# Mutating a nanobody against a Pseudoalteromonas YqcC-like domain

The starting design is a 121-residue nanobody that sets all three CDR loops against its target, a YqcC-like domain-containing protein from Pseudoalteromonas.

Target sequence: MIAALLIELEATMKASGLWAKNPPKAEAFMSAAPFCYDTMPFENWLQYVFIERVQQLLASNQALPTGASISPMAEQMIPKHAAVISIIKKIDKAMS

Starting nanobody: QVQLQESGGGLVQAGGSLRLSCAASGRSISNAVVGWYRQAPGKERELVATILPNGRTLYADSVRGRFTIARDNAKNTVYLQMNSLNPEDTAVYYCNAVVPSESGLSFYSYWGQGTQVTVSS

All structures and outcomes here come from computation, not measurement. Numbering is sequential along each chain, rather than by an antibody scheme.

The target's helical Gln76 hydrogen-bonds to the binder's Gly35, Thr50 and Asn96. CDR2 rests on the target's loop residue Tyr37. In CDR3, Leu105 lies against the target's Phe50, Arg53 and Pro65, while Phe107 nestles among its Phe35, Trp45, Ile70 and Met73. Each mutant is compared with the parent sequence, the best design up to that point.

## Ser103Met and Leu105Pro

Should Ser103Met and Leu105Pro be made, predicted recognition of the target deteriorates sharply. In the parent's CDR3, Ser103 grazes the target's Pro65 and Leu105 covers Phe50, Arg53 and Pro65. The mutant cannot be placed reliably. Proline shortens the hydrophobic reach and constrains the backbone, but either mutation could be responsible.

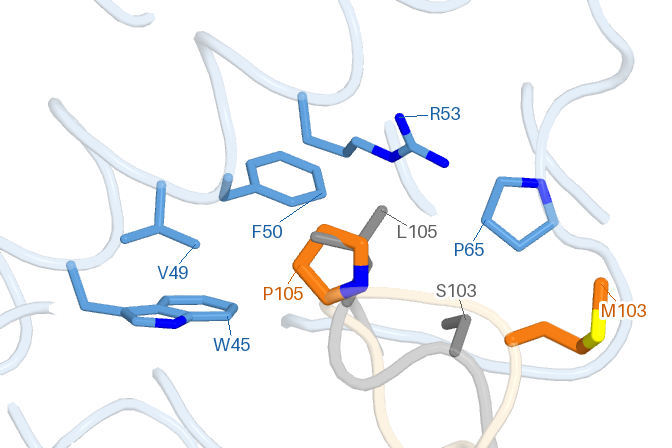
Leu105Pro and Ser103Met near the target's Phe50, Arg53 and Pro65, with old side chains gray, new ones orange and target residues blue. Throughout, dashed lines are the polar contacts of just the one model drawn; the discussion ignores those that don't recur across predictions.

## Leu58Ile

Leu58Ile modifies CDR2, and predicted affinity holds steady. Both isomers only brush the target's Gln76 and Met77, so their different branching probably matters little. The parent stays.

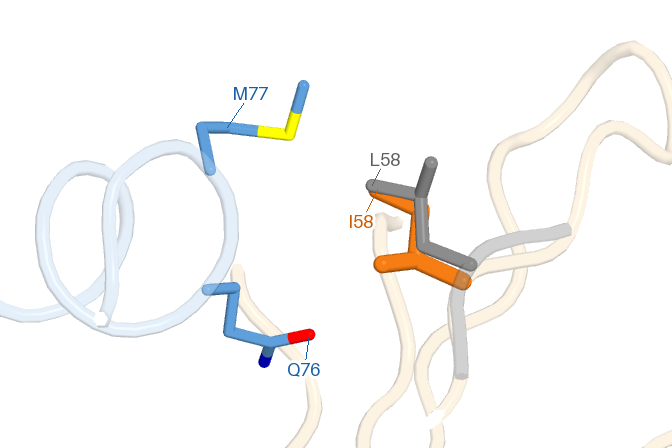
Leu58Ile beside the target's Gln76 and Met77.

## Ser103Pro

The Ser103Pro mutant is predicted to bind far more weakly than the parent sequence. The light contact with the target's Pro65 disappears, and the binder's Leu105 leaves Phe50. Proline may bend CDR3 so that a neighbor loses its seat.

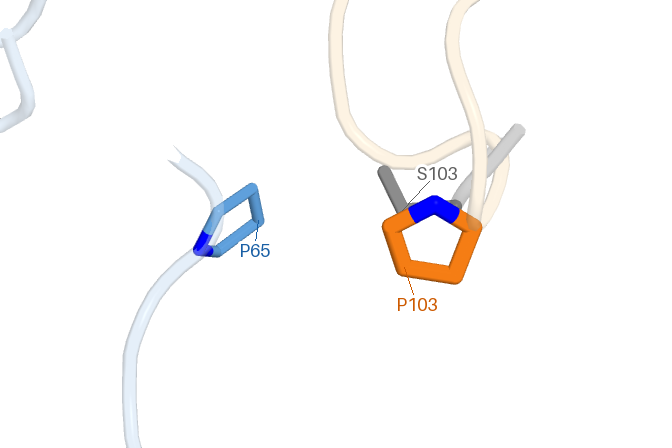
Ser103Pro with the target's Pro65.

## Thr57Ala and Leu58Ile

With Thr57Ala and Leu58Ile in CDR2, recognition is expected to improve. Neither threonine nor alanine at 57 touches the target consistently, and Ile58 only skims its Met77. Elsewhere, the binder's Asn31 gains the target's Pro34. Leu58Ile alone was neutral, which points to Ala57 or the combination, though the local contacts offer no explanation. Both mutations enter the parent sequence.

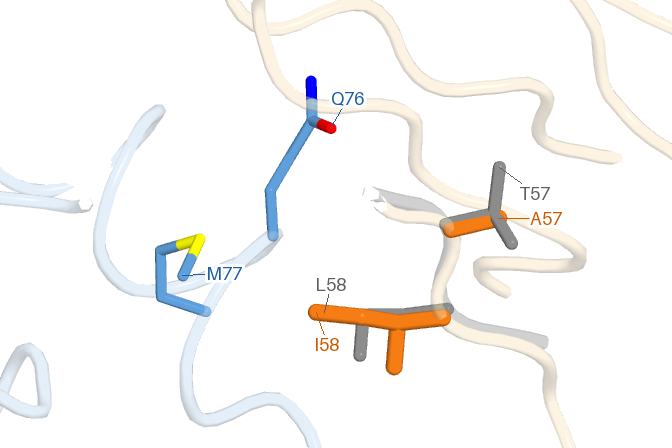
Thr57Ala and Leu58Ile, with the target's Gln76 and Met77.

## Gly35Asp and Ser106Phe

Gly35Asp and Ser106Phe are introduced, and predicted affinity falls steeply. Gly35 in CDR1 makes a backbone hydrogen bond to the target's Gln76, and Ser106 in CDR3 lies against its Ala68 and Ser69. No dependable pose emerges for the mutant. A charge beside Gln76 or a bulky ring at 106 could each disrupt the fit.

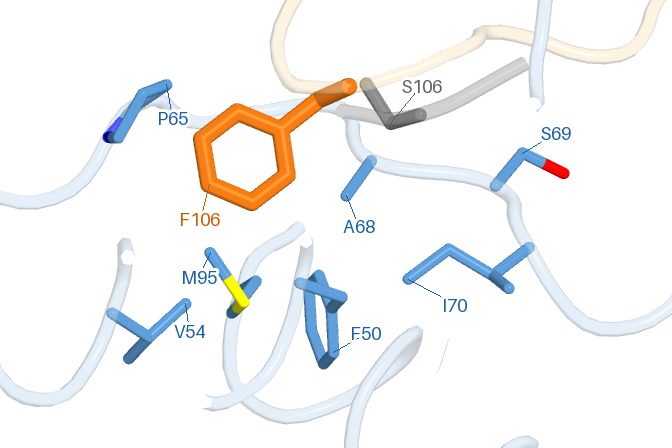
Ser106Phe among target residues including Phe50, Pro65, Ala68 and Ile70.

## Gly35Ala and Tyr108Trp

The mutant carrying Gly35Ala and Tyr108Trp is a weaker predicted binder than its parent. In CDR3, Trp108 extends tyrosine's contact with the target's Ala68 to Gly67. Ala35 presses on the target's Gln76 instead of hydrogen-bonding to it, and the binder's Thr50 loses Gln76 too. Even a methyl group may crowd this site, although the mutations are not tested separately.

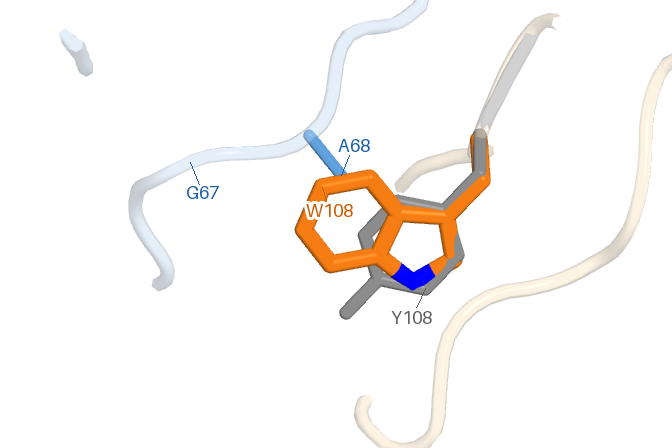
Tyr108Trp beside the target's Gly67 and Ala68.

## Ser106Thr

If Ser106Thr is made, predicted recognition improves. Threonine keeps serine's contacts with the target's Ala68 and Ser69 and adds Pro65 and Ile70. Its extra methyl group plausibly fills a small hydrophobic gap. The binder's Ser103 settles onto Pro65 and its framework Tyr37 meets Gln76, while Phe107 gives up Ile70 and Asn31 gives up Pro34. Thr106 joins the parent sequence.

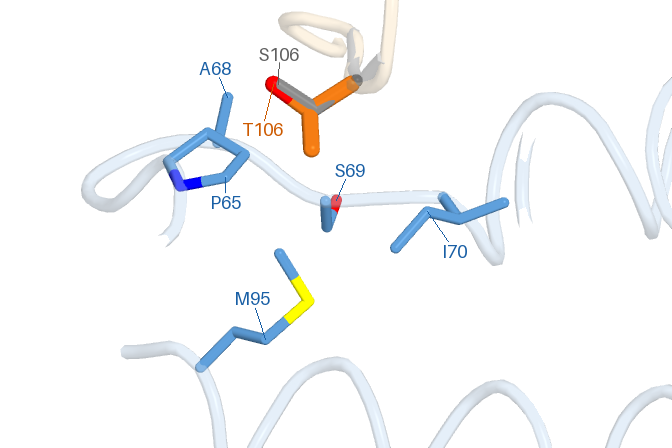
Ser106Thr with the target's Pro65, Ala68, Ser69, Ile70 and Met95.

## Gly104Trp

Gly104Trp alters CDR3, and computed affinity drops greatly. Glycine hardly reaches the target's Trp45, whereas tryptophan lies against Trp45, Phe50 and Arg53. However, the binder's Leu105 loses Arg53 and Ser103 loses Pro65. The ring seems to gain its contacts at its neighbors' expense, and the loop may need glycine's flexibility.

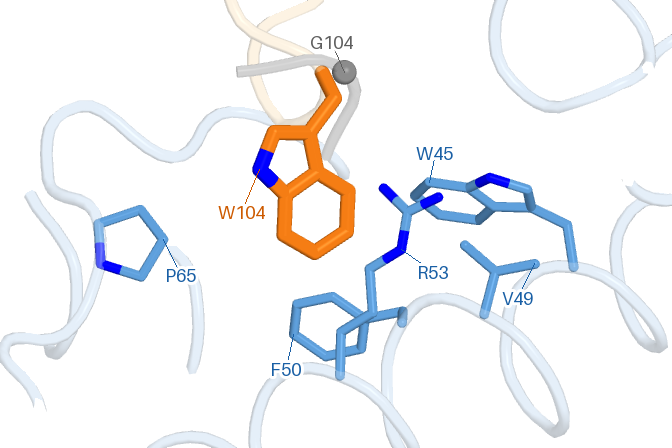
Gly104Trp near the target's Trp45, Phe50 and Arg53.

## Ile58Val and Phe107Val

The Ile58Val and Phe107Val mutant is modelled as a much weaker binder. Val58 loses a faint contact with the target's Met77. Val107 retains the backbone hydrogen bond to Ser69 and still meets Phe35 and Met73, but trades Trp45 for Pro72. The parent's salt bridge from framework Asp61 to the target's Lys80 also goes. An underfilled aromatic pocket is a likely cause, though the pairing leaves this unproven.

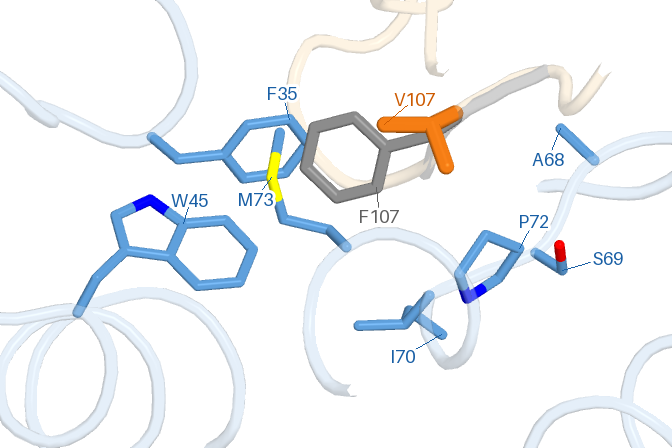
Phe107Val among the target's Phe35, Trp45, Ser69, Pro72 and Met73.

## Asn96Gly and Ser109Tyr

Should CDR3 take Asn96Gly and Ser109Tyr, predicted recognition suffers badly. In the parent, Asn96 hydrogen-bonds to the target's Gln76 and Ser109 sits against Pro72. The mutant's placement is too uncertain to read. Glycine removes a polar side chain and tyrosine adds bulk against a helix, and either might be costly.

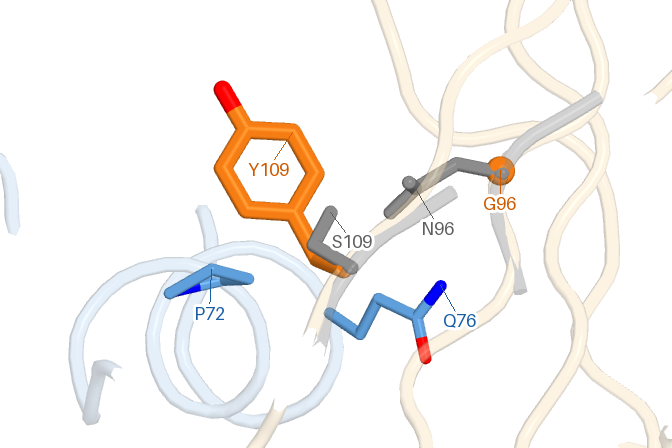
Asn96Gly and Ser109Tyr with the target's Pro72 and Gln76.

## Tyr108His

Tyr108His changes the ring, and predicted affinity stays about level. Tyrosine rests on the target's Ala68, while the smaller histidine only grazes Gly67 and Ala68. The binder's Phe107 regains Ile70, and its Asp61 loses the salt bridge. Close packing at 108 appears dispensable, and the parent is retained.

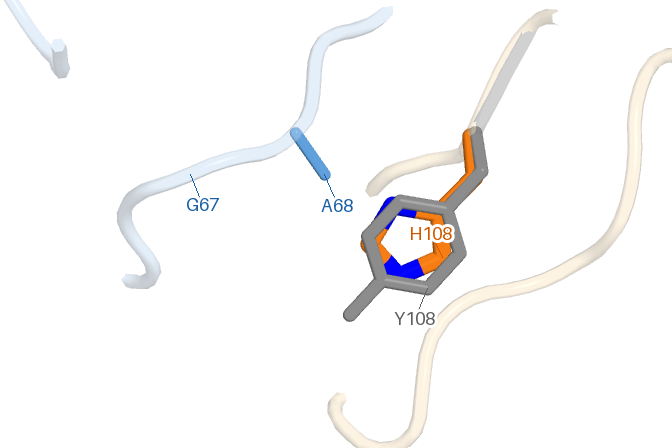
Tyr108His beside the target's Gly67 and Ala68.

## Asn54Tyr and Gly104Tyr

The mutant with Asn54Tyr and Gly104Tyr is expected to bind far more weakly. In CDR2, Tyr54 keeps asparagine's contact with the target's Tyr37 and adds Asp38, but the binder's Leu52 loses that same Tyr37. Residue 104 shifts from the target's Trp45 to Pro34. This fits a need for glycine at 104, though Tyr54 may contribute.

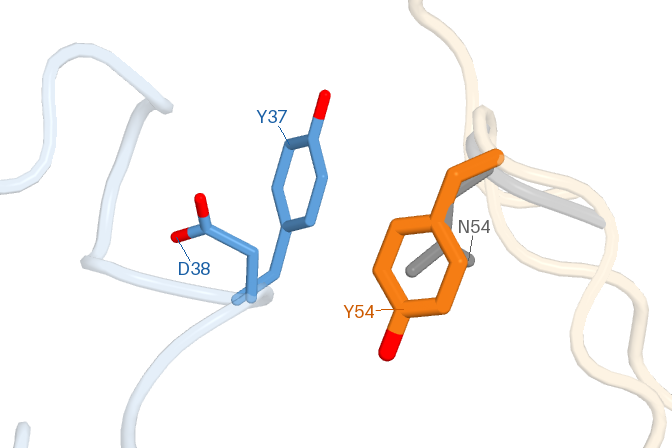
Asn54Tyr with the target's Tyr37 and Asp38.

## Val98Gln and Ser109Trp

Once Val98Gln and Ser109Trp are made, modelled recognition deteriorates severely. Both CDR3 positions originally meet the target's Pro72, and Val98 also touches Met73. The mutant finds no convincing pose. Polar glutamine may suit this nonpolar patch poorly, and tryptophan may not fit, but their effects cannot be separated.

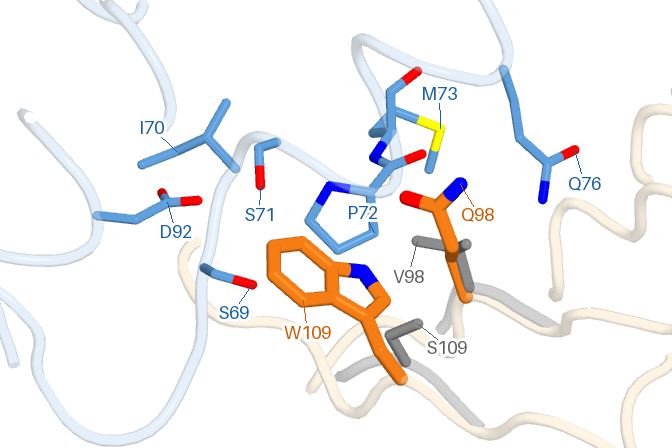
Val98Gln and Ser109Trp, laid onto the parent's pose, near the target's Pro72, Met73 and Gln76.

## Thr50Tyr and Pro53Trp

Thr50Tyr and Pro53Trp enlarge CDR2, and predicted affinity plunges. In the parent, Thr50 hydrogen-bonds to the target's Gln76 and Pro53 leans on the target's Tyr37. The mutant has no trustworthy placement, perhaps because large rings cannot fit where compact residues already touch the target.

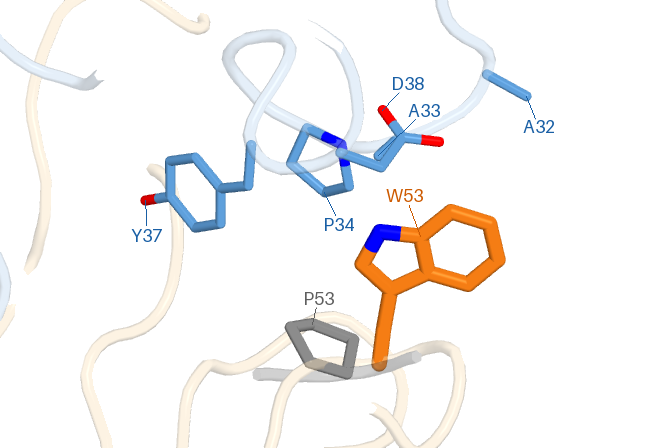
Pro53Trp near the target's Pro34, Tyr37 and Asp38.

## Gly104Ile

The Gly104Ile mutant is a far weaker binder in prediction. Like glycine, isoleucine scarcely reaches the target's Trp45, yet the binder's Leu52 loses the target's Tyr37 and its own Tyr37 loses Gln76. Aromatic and aliphatic replacements both fare poorly, suggesting that glycine's backbone freedom is what matters.

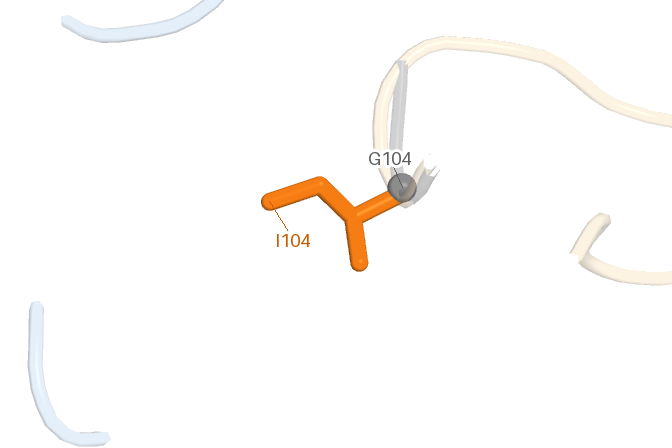
Gly104Ile, with no target residue close enough to be drawn.

## Leu52Phe

Should Leu52Phe be made, predicted recognition declines steeply. Phenylalanine touches the target's Tyr37 and Met77 as leucine does, and the binder's Asn54 gains a backbone hydrogen bond to that tyrosine. But the binder's Val33, Gly35 and Tyr37 all lose the target's Gln76. The larger ring may lever the nanobody away from it.

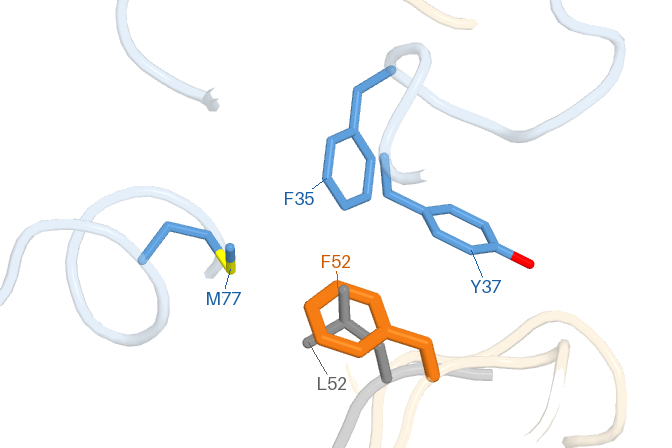
Leu52Phe with the target's Phe35, Tyr37 and Met77.

## Leu52Val and Pro100Asn

Leu52Val and Pro100Asn are introduced together, and computed affinity falls. Val52 keeps the target's Met77 but no longer reaches its Tyr37. In CDR3, Asn100 meets the target's Pro34 as proline does. Valine may be too short, although losing proline's rigidity could also matter.

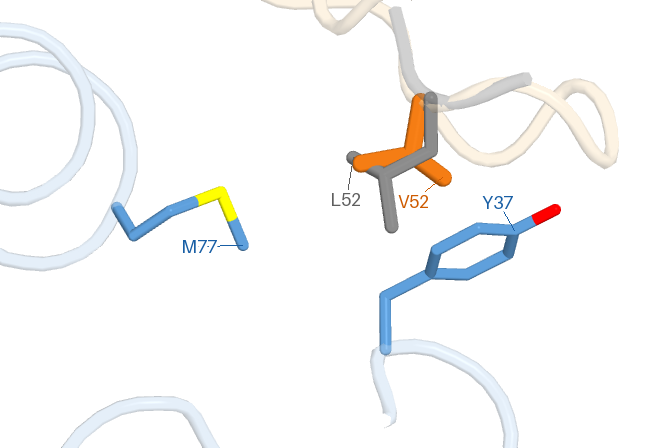
Leu52Val with the target's Tyr37 and Met77.

## Thr106Trp

The Thr106Trp mutant is predicted to bind much more weakly than the parent sequence. Tryptophan reaches the target's Phe50, Val54, Leu57, Leu64 and Met95, but abandons Ser69 and Ile70. The binder also loses Asn96's backbone hydrogen bond to Gln76 and Asp61's salt bridge to Lys80. Accommodating the ring apparently shifts the rest of the interface.

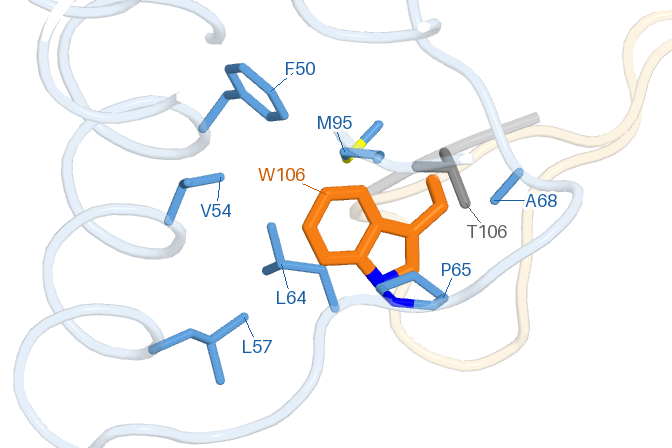
Thr106Trp among target residues including Phe50, Val54, Leu57 and Met95.

## The resulting design

The best design carries Thr57Ala, Leu58Ile and Ser106Thr. It has a confidently modelled interface and is predicted to bind far better than the starting nanobody.

Final nanobody: QVQLQESGGGLVQAGGSLRLSCAASGRSISNAVVGWYRQAPGKERELVATILPNGRAIYADSVRGRFTIARDNAKNTVYLQMNSLNPEDTAVYYCNAVVPSESGLTFYSYWGQGTQVTVSS

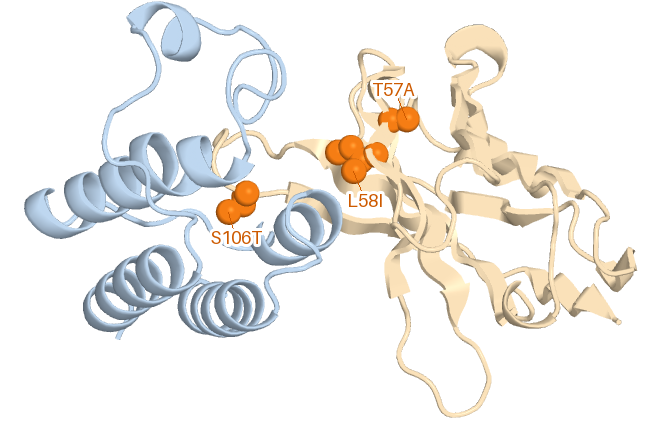
The final complex, with the target pale blue, the binder pale orange and the changed side chains as orange spheres.

## What this target wants from a binder

The predictions favor preserving the hydrogen bonds around the target's Gln76, with glycine at binder position 35, threonine at 50 and asparagine at 96. Leucine at 52 seems the best size tried for spanning the target's Tyr37 and Met77. Ala57 with Ile58 is favored, for reasons that remain unclear.

In CDR3, they favor flexible Gly104, hydrophobic Leu105 against the target's Phe50, compact Thr106 between its Pro65 and Ile70, and aromatic Phe107 against its Phe35, Trp45 and Met73. Val98 and Ser109 stay compact beside the target's Pro72. Support for positions 35, 50, 96, 98, 105, 107 and 109 comes from contacts and paired mutations, so it is less certain. Positions 58 and 108 tolerate modest substitutions.

The predictions disfavor proline at 103, bulk at 104 and large rings at 52 or 106. Extra contacts tend not to pay when they displace the binder's existing ones, especially those with the target's Gln76.